Interviewer: The target is a halobacterial output domain-containing protein from Halobacteriales, possibly just one domain of it. Its sequence is: MAVTETNATQLPRTDSDELCYRIVSAVAERRGVDADEIEDRLFDVVDVDALDRLLGGPASDAELEVSFTLAGVEVLVTADRTVLVTGVVE

The starting binder is a 118-residue nanobody: EVQLVESGGGLVQPGGSLRLSCAASDYTVSGNVMGWYRQAPGKGREFVAAILAEGVFAYADSVKGRFTISRDNSKNTVYLQMNSLRAEDTAVYYCAAIRLSPPPRTYWGQGTQVTVSS

Predicted complex (target, then binder):
């Protein structure tokens, strides 16, 4: 989250906010849990701004994939920011 | 001053393996984005792999399943294990330290040559 909790206002959705939403939604749906719980866990796993910048930078010309585990779910993010849930771990 | 020193390049036959190393100074490898890029003659620099956080990895499609990025935080060093090497993997490989917080900046090593040839 780029904005502090005490100073947060309603902000326009950025590319990194959209990516966060896609990840959180996919995982929350797979686990059947509240999106808020997943969002907190996501910020512990990866800096979504960093992920977004990697996908949008010079690396975007390479067809790349980013993988990680979030809340026991394997997540894959492709270069076009498509989010896939590819499995469950333990 | 951030310094990245690559090593481990060389000449190898198709199907062979190499492990590249990148020792960092004045930059903490743990908790930061580290990656590998490569540049073949006459081509632009292309992304190969990155580690964004513990357990968070990115790979170009062309190397997925063959290359593995890892790091040893105690040695402040990043590795690229390259297996099943092909002629098209021939390039100068560059270690990159990627600061994504504003102002964003990428630091580059000097590069190490990898040549895959019969």
């Amino acid at each position: 989250m780029a904005v502090t909790e005490t100073n947060a206002t309603q902000l326009p959705r950025t590319d990194s906010d959209e990516l966060c939403y896609r990840i959180v939604s996919a995982v929350a749906e797979r686990r059947g849990v509240d999106a808020d719980e997943i969002e907190d866990r996501l910020f512990d796993v990866v800096d979504v701004d960093a992920l977004d910048r990697l996908l949008g930078g010079p690396a975007s010309d390479a067809e790349l994939e980013v993988s990680f585990t979030l809340a026991g779910v394997e997540v894959l993010v492709t270069a076009d920011r498509t989010v896939l849930v590819t499995g469950v771990v333990e | 001053e951030v310094q990245l020193v690559e090593s481990g390049g060389g000449l190898v036959q198709p199907g062979g393996s190499l492990r590249l190393s990148c020792a960092a100074s004045d930059y903490t490898v743990s908790g930061n984005v580290m990656g590998w890029y490569r540049q073949a003659p006459g081509k632009g620099r292309e992304f190969v792999a990155a580690i964004l956080a513990e357990g968070v990895f990115a790979y170009a499609d062309s190397v997925k399943g063959r290359f593995t990025i890892s790091r040893d935080n105690s040695k402040n060093t990043v590795y690229l294990q390259m297996n099943s090497l092909r002629a098209e993997d021939t390039a100068v490989y560059y270690c990159a330290a990627i600061r994504l917080s504003p102002p964003p900046r990428t630091y580059w090593g000097q590069g190490t040559q990898v040549t895959v040839s019969s």

Where do the two meet?

Designer: At a site with a helical part, including target V45, A50, L51, R53 and L54, and a strand running from L64 to T69. Numbering is sequential along each chain, with no antibody scheme. Every structure and every effect on binding here comes from computation rather than measurement.

The binder's CDR2 lies along the strand, with backbone hydrogen bonds from F57 to target S67 and from Y59 to target E65. Its L52 and V56 rest on hydrophobic side chains, and L100 in CDR3 meets target A50 and R53. In the framework, F47 covers target A59, A62 and L64, D61 pairs its backbone with target E63, and K64 forms a salt bridge with target E65.

Interviewer: What does G55->P do in the binder's CDR2?

Designer: The mutant is predicted to bind far worse. G55 only grazes target S67, F68 and T69, yet with proline there is no reliable pose. Glycine can adopt backbone angles that proline's ring forbids, so the loop may need that freedom.

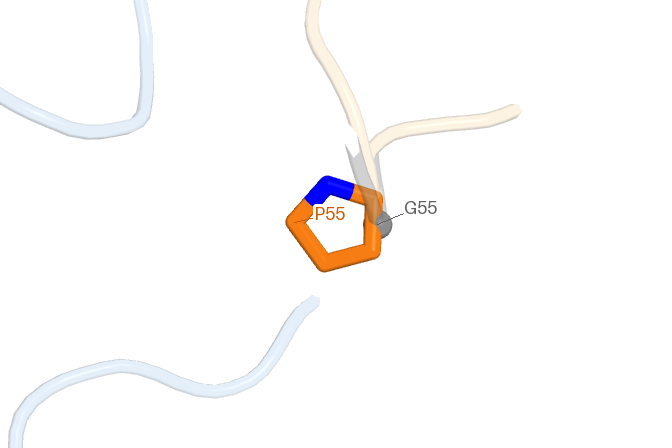
G55->P, with the old residue in gray and the new in orange; target residues, blue in these close-ups, are too distant to appear here. The close-ups each come from a single predicted structure, whose polar contacts are dashed; some don't hold up in repeat predictions, and the text doesn't count them.

Interviewer: And A53->Q, in the same loop?

Designer: It ranks about level with the parent, which we keep. Alanine just brushes target V45, whereas glutamine hydrogen-bonds to the backbone of target V45 and D47 and lies against V46. The cost of immobilizing a flexible side chain and stripping its water may cancel what those contacts offer.

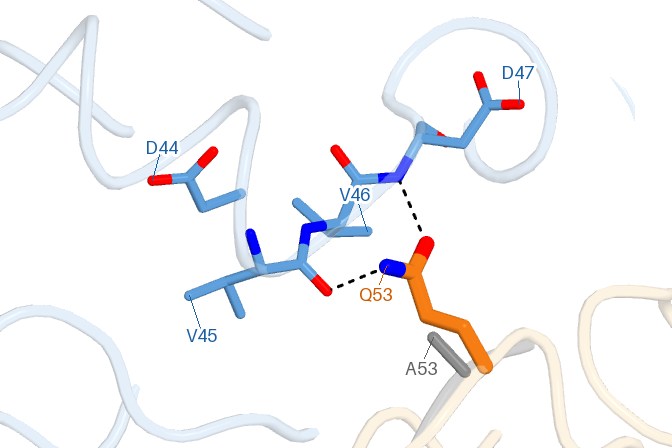
A53->Q beside target D44, V45, V46 and D47.

Interviewer: How does Y59->T fare?

Designer: It ranks far higher and becomes the parent. Threonine keeps tyrosine's backbone hydrogen bond to target E65, while the neighboring binder A58 loses its packing against target V66. Those contacts don't explain the gain. One possibility is that threonine, branched at its beta carbon, favors the extended backbone needed for strand pairing.

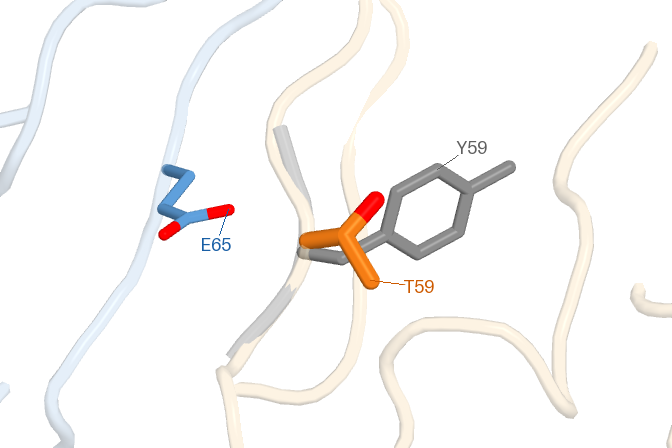
Y59->T beside target E65.

Interviewer: With T59 in place, what about L52->K?

Designer: Predicted binding is much worse. The binder's leucine sits against target L51 and L54, and with lysine the complex has no dependable arrangement. A charged group is probably costly to bury against two leucines.

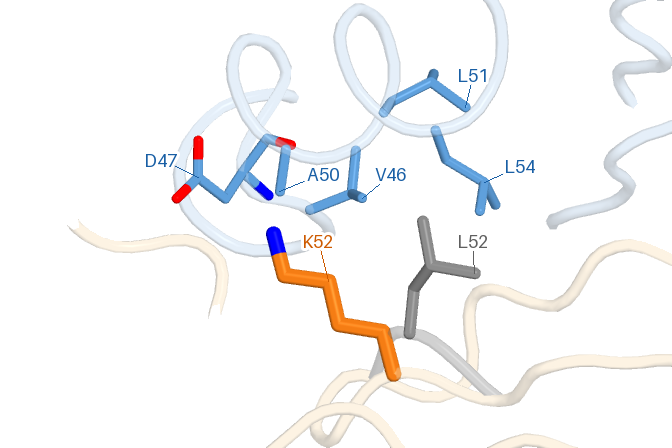
L52->K laid onto the parent's pose, with target V46, D47, A50, L51 and L54.

Interviewer: What happens with V56->M?

Designer: That mutant ranks far below the parent. The binder's valine nestles among target V45, V46 and F68, while methionine leaves the pose uncertain. Both are hydrophobic, so I suspect shape matters: valine is short and branched, methionine long and flexible.

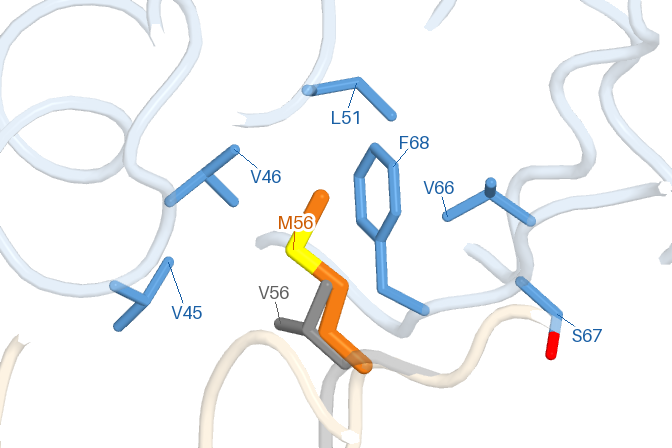
V56->M among target V45, V46, L51, V66, S67 and F68.

Interviewer: Back at position 52, how does L52->Y compare?

Designer: It is predicted to bind much worse. Leucine's fit against target L51 and L54 gives way to no trustworthy pose. Tyrosine is uncharged, but it has a broad ring and a hydroxyl. Taken with lysine, it suggests that this spot wants something compact and fully nonpolar.

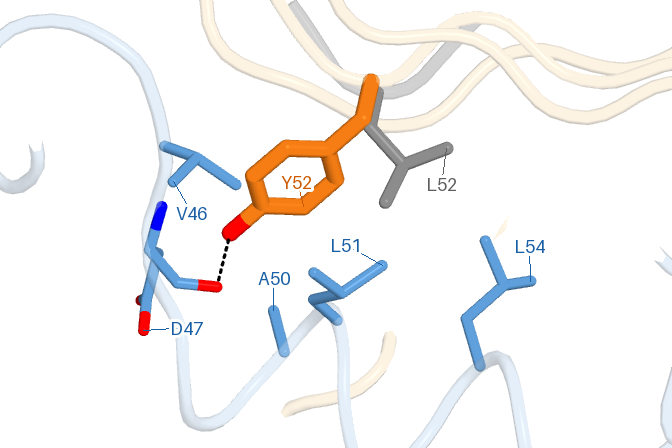
L52->Y with target V46, D47, A50, L51 and L54.

Interviewer: The binder's F57 bonds through its backbone. What does F57->L do?

Designer: The ranking drops sharply. The parent has its hydrogen bond to target S67, but the mutant has no convincing placement. Leucine could make the same backbone bond, so that contact doesn't account for the loss. The aromatic ring may help support the binder's own structure.

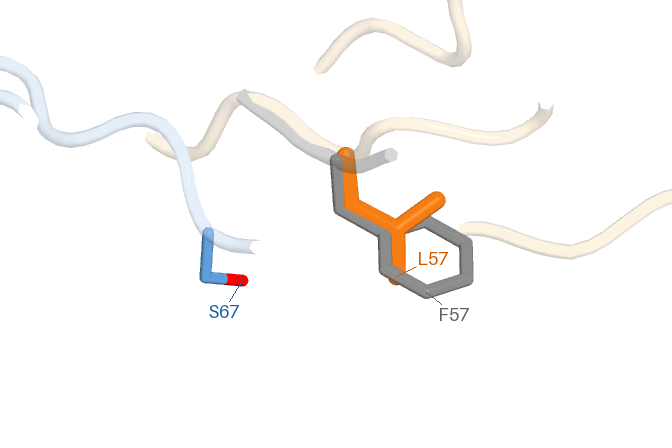
F57->L laid onto the parent's pose, beside target S67.

Interviewer: And F57->P?

Designer: This one also ranks far lower, again without a reliable pose. Proline has no backbone NH and fits poorly in a strand, which could disrupt the pairing with target S67. Since leucine fares badly too, losing the aromatic ring may be enough by itself.

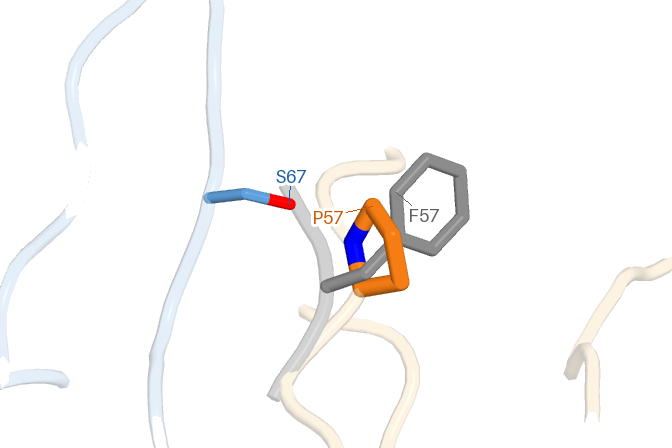
F57->P laid onto the parent's pose, beside target S67.

Interviewer: What comes of G55->S?

Designer: The mutant is expected to bind far worse. Serine skims target S67, F68 and T69 just as glycine does, so the contacts offer no explanation. With both serine and proline doing poorly, I infer that the turn needs a backbone shape most easily reached without a side chain.

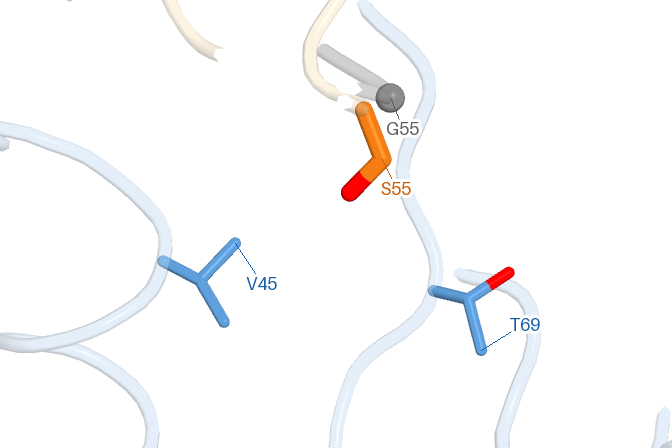
G55->S with target V45 and T69.

Interviewer: How about V56->Q?

Designer: It falls far down the ranking. Valine's packing with target V45, V46 and F68 is replaced by an unsettled pose. Glutamine has roughly methionine's length and adds a polar amide, which probably suits this small, oily patch poorly.

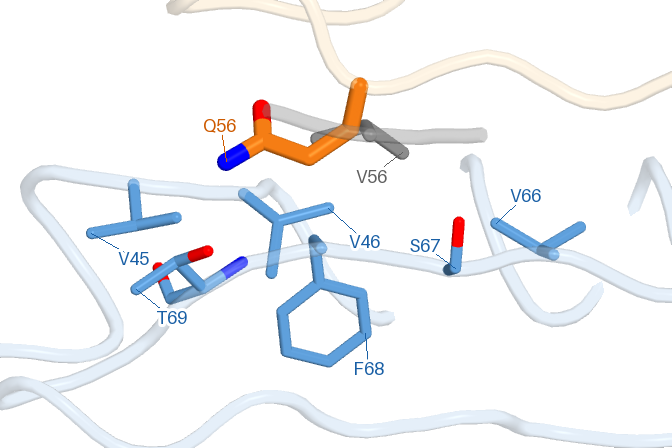
V56->Q among target V45, V46, V66, S67, F68 and T69.

Interviewer: The parent has threonine at 59. What does T59->A give?

Designer: Much worse predicted binding. Threonine's backbone pairs with target E65, whereas the alanine mutant finds no clear pose. Simply being smaller than tyrosine is evidently not enough. Alanine has no branch and favors strands less, which may be the reason.

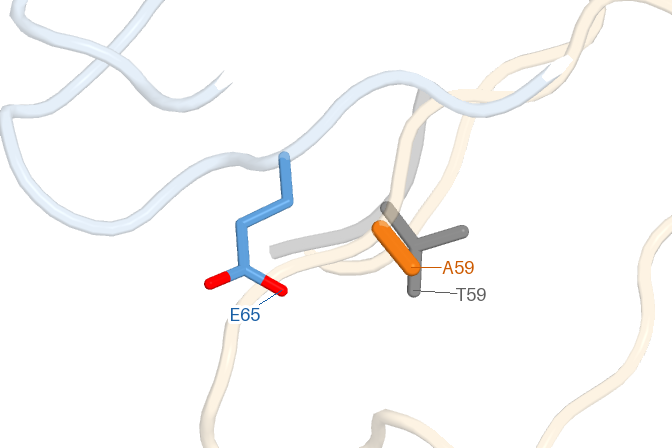
T59->A beside target E65.

Interviewer: And T59->V?

Designer: Valine ranks lower than threonine, though the drop is smaller than alanine's. The backbone hydrogen bond to target E65 survives. Valine has nearly threonine's shape, with a methyl in place of the hydroxyl. I infer that branching helps hold the strand and that the hydroxyl adds something, although it shows no target contact.

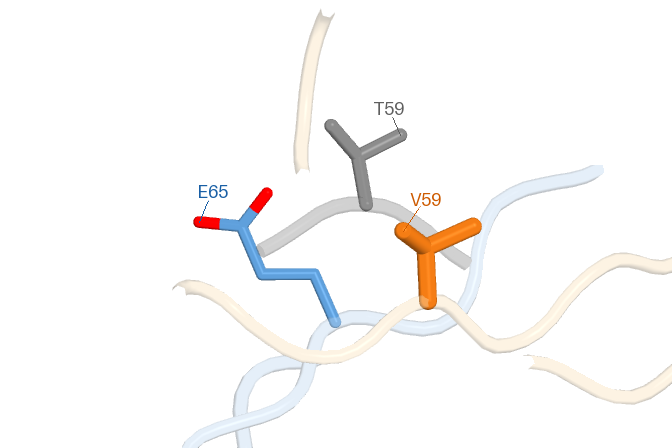
T59->V beside target E65.

Interviewer: Moving to the binder's CDR3, what is the effect of I98->L?

Designer: This mutant is predicted to bind better, and it takes over as the parent. Isoleucine has no steady contact with the target, while leucine just reaches target L54. Moving the branch one carbon outward may improve the fit near that hydrophobic residue, but so light a touch is only a partial explanation.

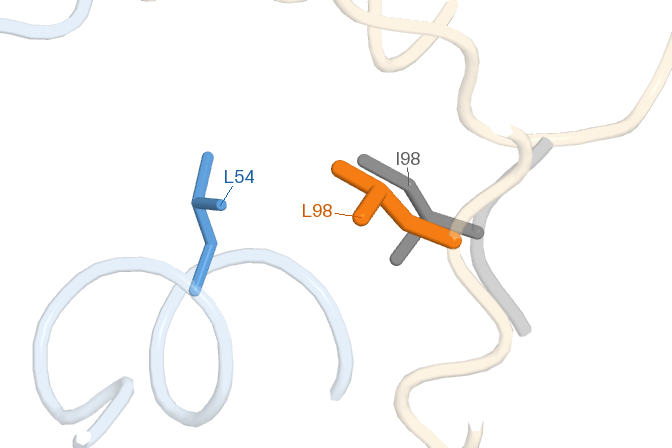
I98->L beside target L54.

Interviewer: With T59 and L98 carried along, how does R99->V do?

Designer: It ranks higher, so V99 joins the parent. Neither arginine nor valine makes a lasting contact with the target, and the effect is presumably indirect. Replacing a long, charged side chain with a compact one might steady CDR3 and help position the leucines on either side.

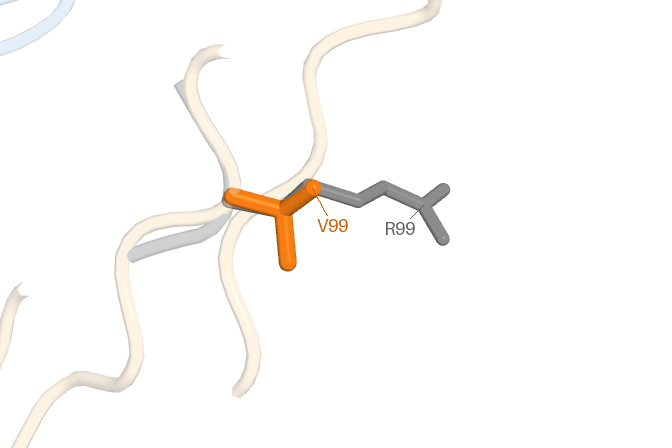
R99->V, with no target residue near enough to be drawn.

Interviewer: On that parent, what about V56->H?

Designer: The prediction is for far worse binding. Where valine fits against target V45, V46 and F68, histidine yields no credible pose. Methionine, glutamine and histidine differ in chemistry, but all are larger than valine and none branches at the beta carbon. Size and shape look like the common problem.

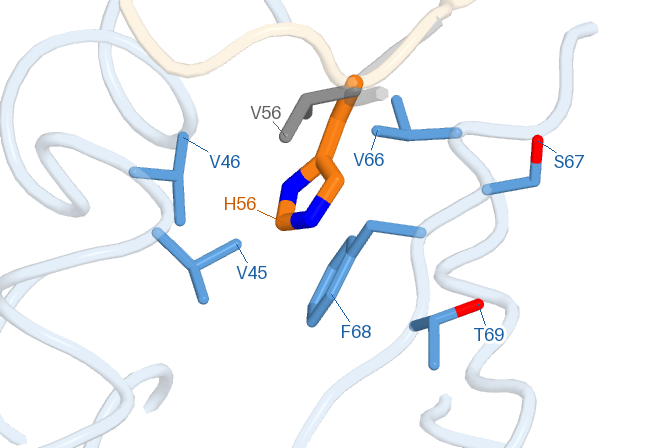
V56->H laid onto the parent's pose, with target V45, V46, V66, S67, F68 and T69.

Interviewer: And A53->M?

Designer: It ranks lower, and alanine stays. Methionine extends alanine's faint touch on target V45 into packing against V45, V46 and D47. Meanwhile, the binder's V56 loses its contacts with target V45 and V46. Methionine may be crowding out a better-fitting neighbor, whereas the similarly long glutamine makes backbone hydrogen bonds and leaves V56's contacts intact.

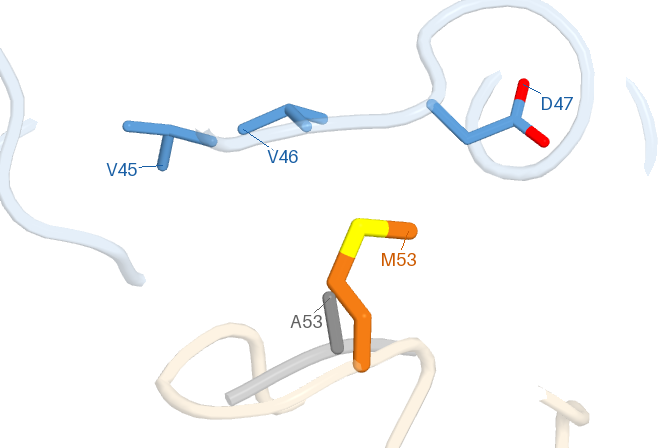
A53->M with target V45, V46 and D47.

Interviewer: Which design comes out best overall?

Designer: The one carrying Y59->T + I98->L + R99->V, which is predicted to bind far better than the start. Its sequence is: EVQLVESGGGLVQPGGSLRLSCAASDYTVSGNVMGWYRQAPGKGREFVAAILAEGVFATADSVKGRFTISRDNSKNTVYLQMNSLRAEDTAVYYCAALVLSPPPRTYWGQGTQVTVSS

Its interface is modelled with confidence. The binder's L98 now rests on target P58, and L100 reaches target L54 and P58 as well as A50 and R53. Binder P102 lies against target R53, and framework Y37 hydrogen-bonds to the backbone of target P58. I can't assign these added contacts to any single substitution.

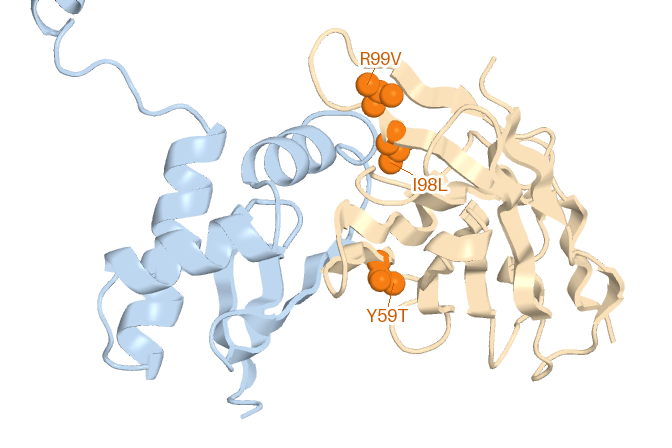
The whole final complex, with the target in pale blue, the binder in pale orange and the side chains that differ from the start as orange spheres.

Interviewer: So what does this target want from a binder?

Designer: The predictions favor a binder that pairs its backbone with target S67, E65 and E63 and covers the nearby hydrophobic surface with closely fitting side chains. In CDR2, that means leucine at 52 against target L51 and L54, and valine at 56 against target V45, V46 and F68. They also favor glycine at 55, phenylalanine at 57 and a small, branched, polar threonine at 59. In CDR3, leucine at 98 and valine at 99 are preferred. The binder's F47, D61, K64 and L100 keep contributing contacts, though no substitution tests them.

The predictions argue against charge or bulk at 52, larger residues at 56, and replacing G55 or F57, even though their side chains appear to do little at the interface. Reaching for more contacts from 53 brings no predicted gain, and with methionine it comes at the expense of the packing at 56.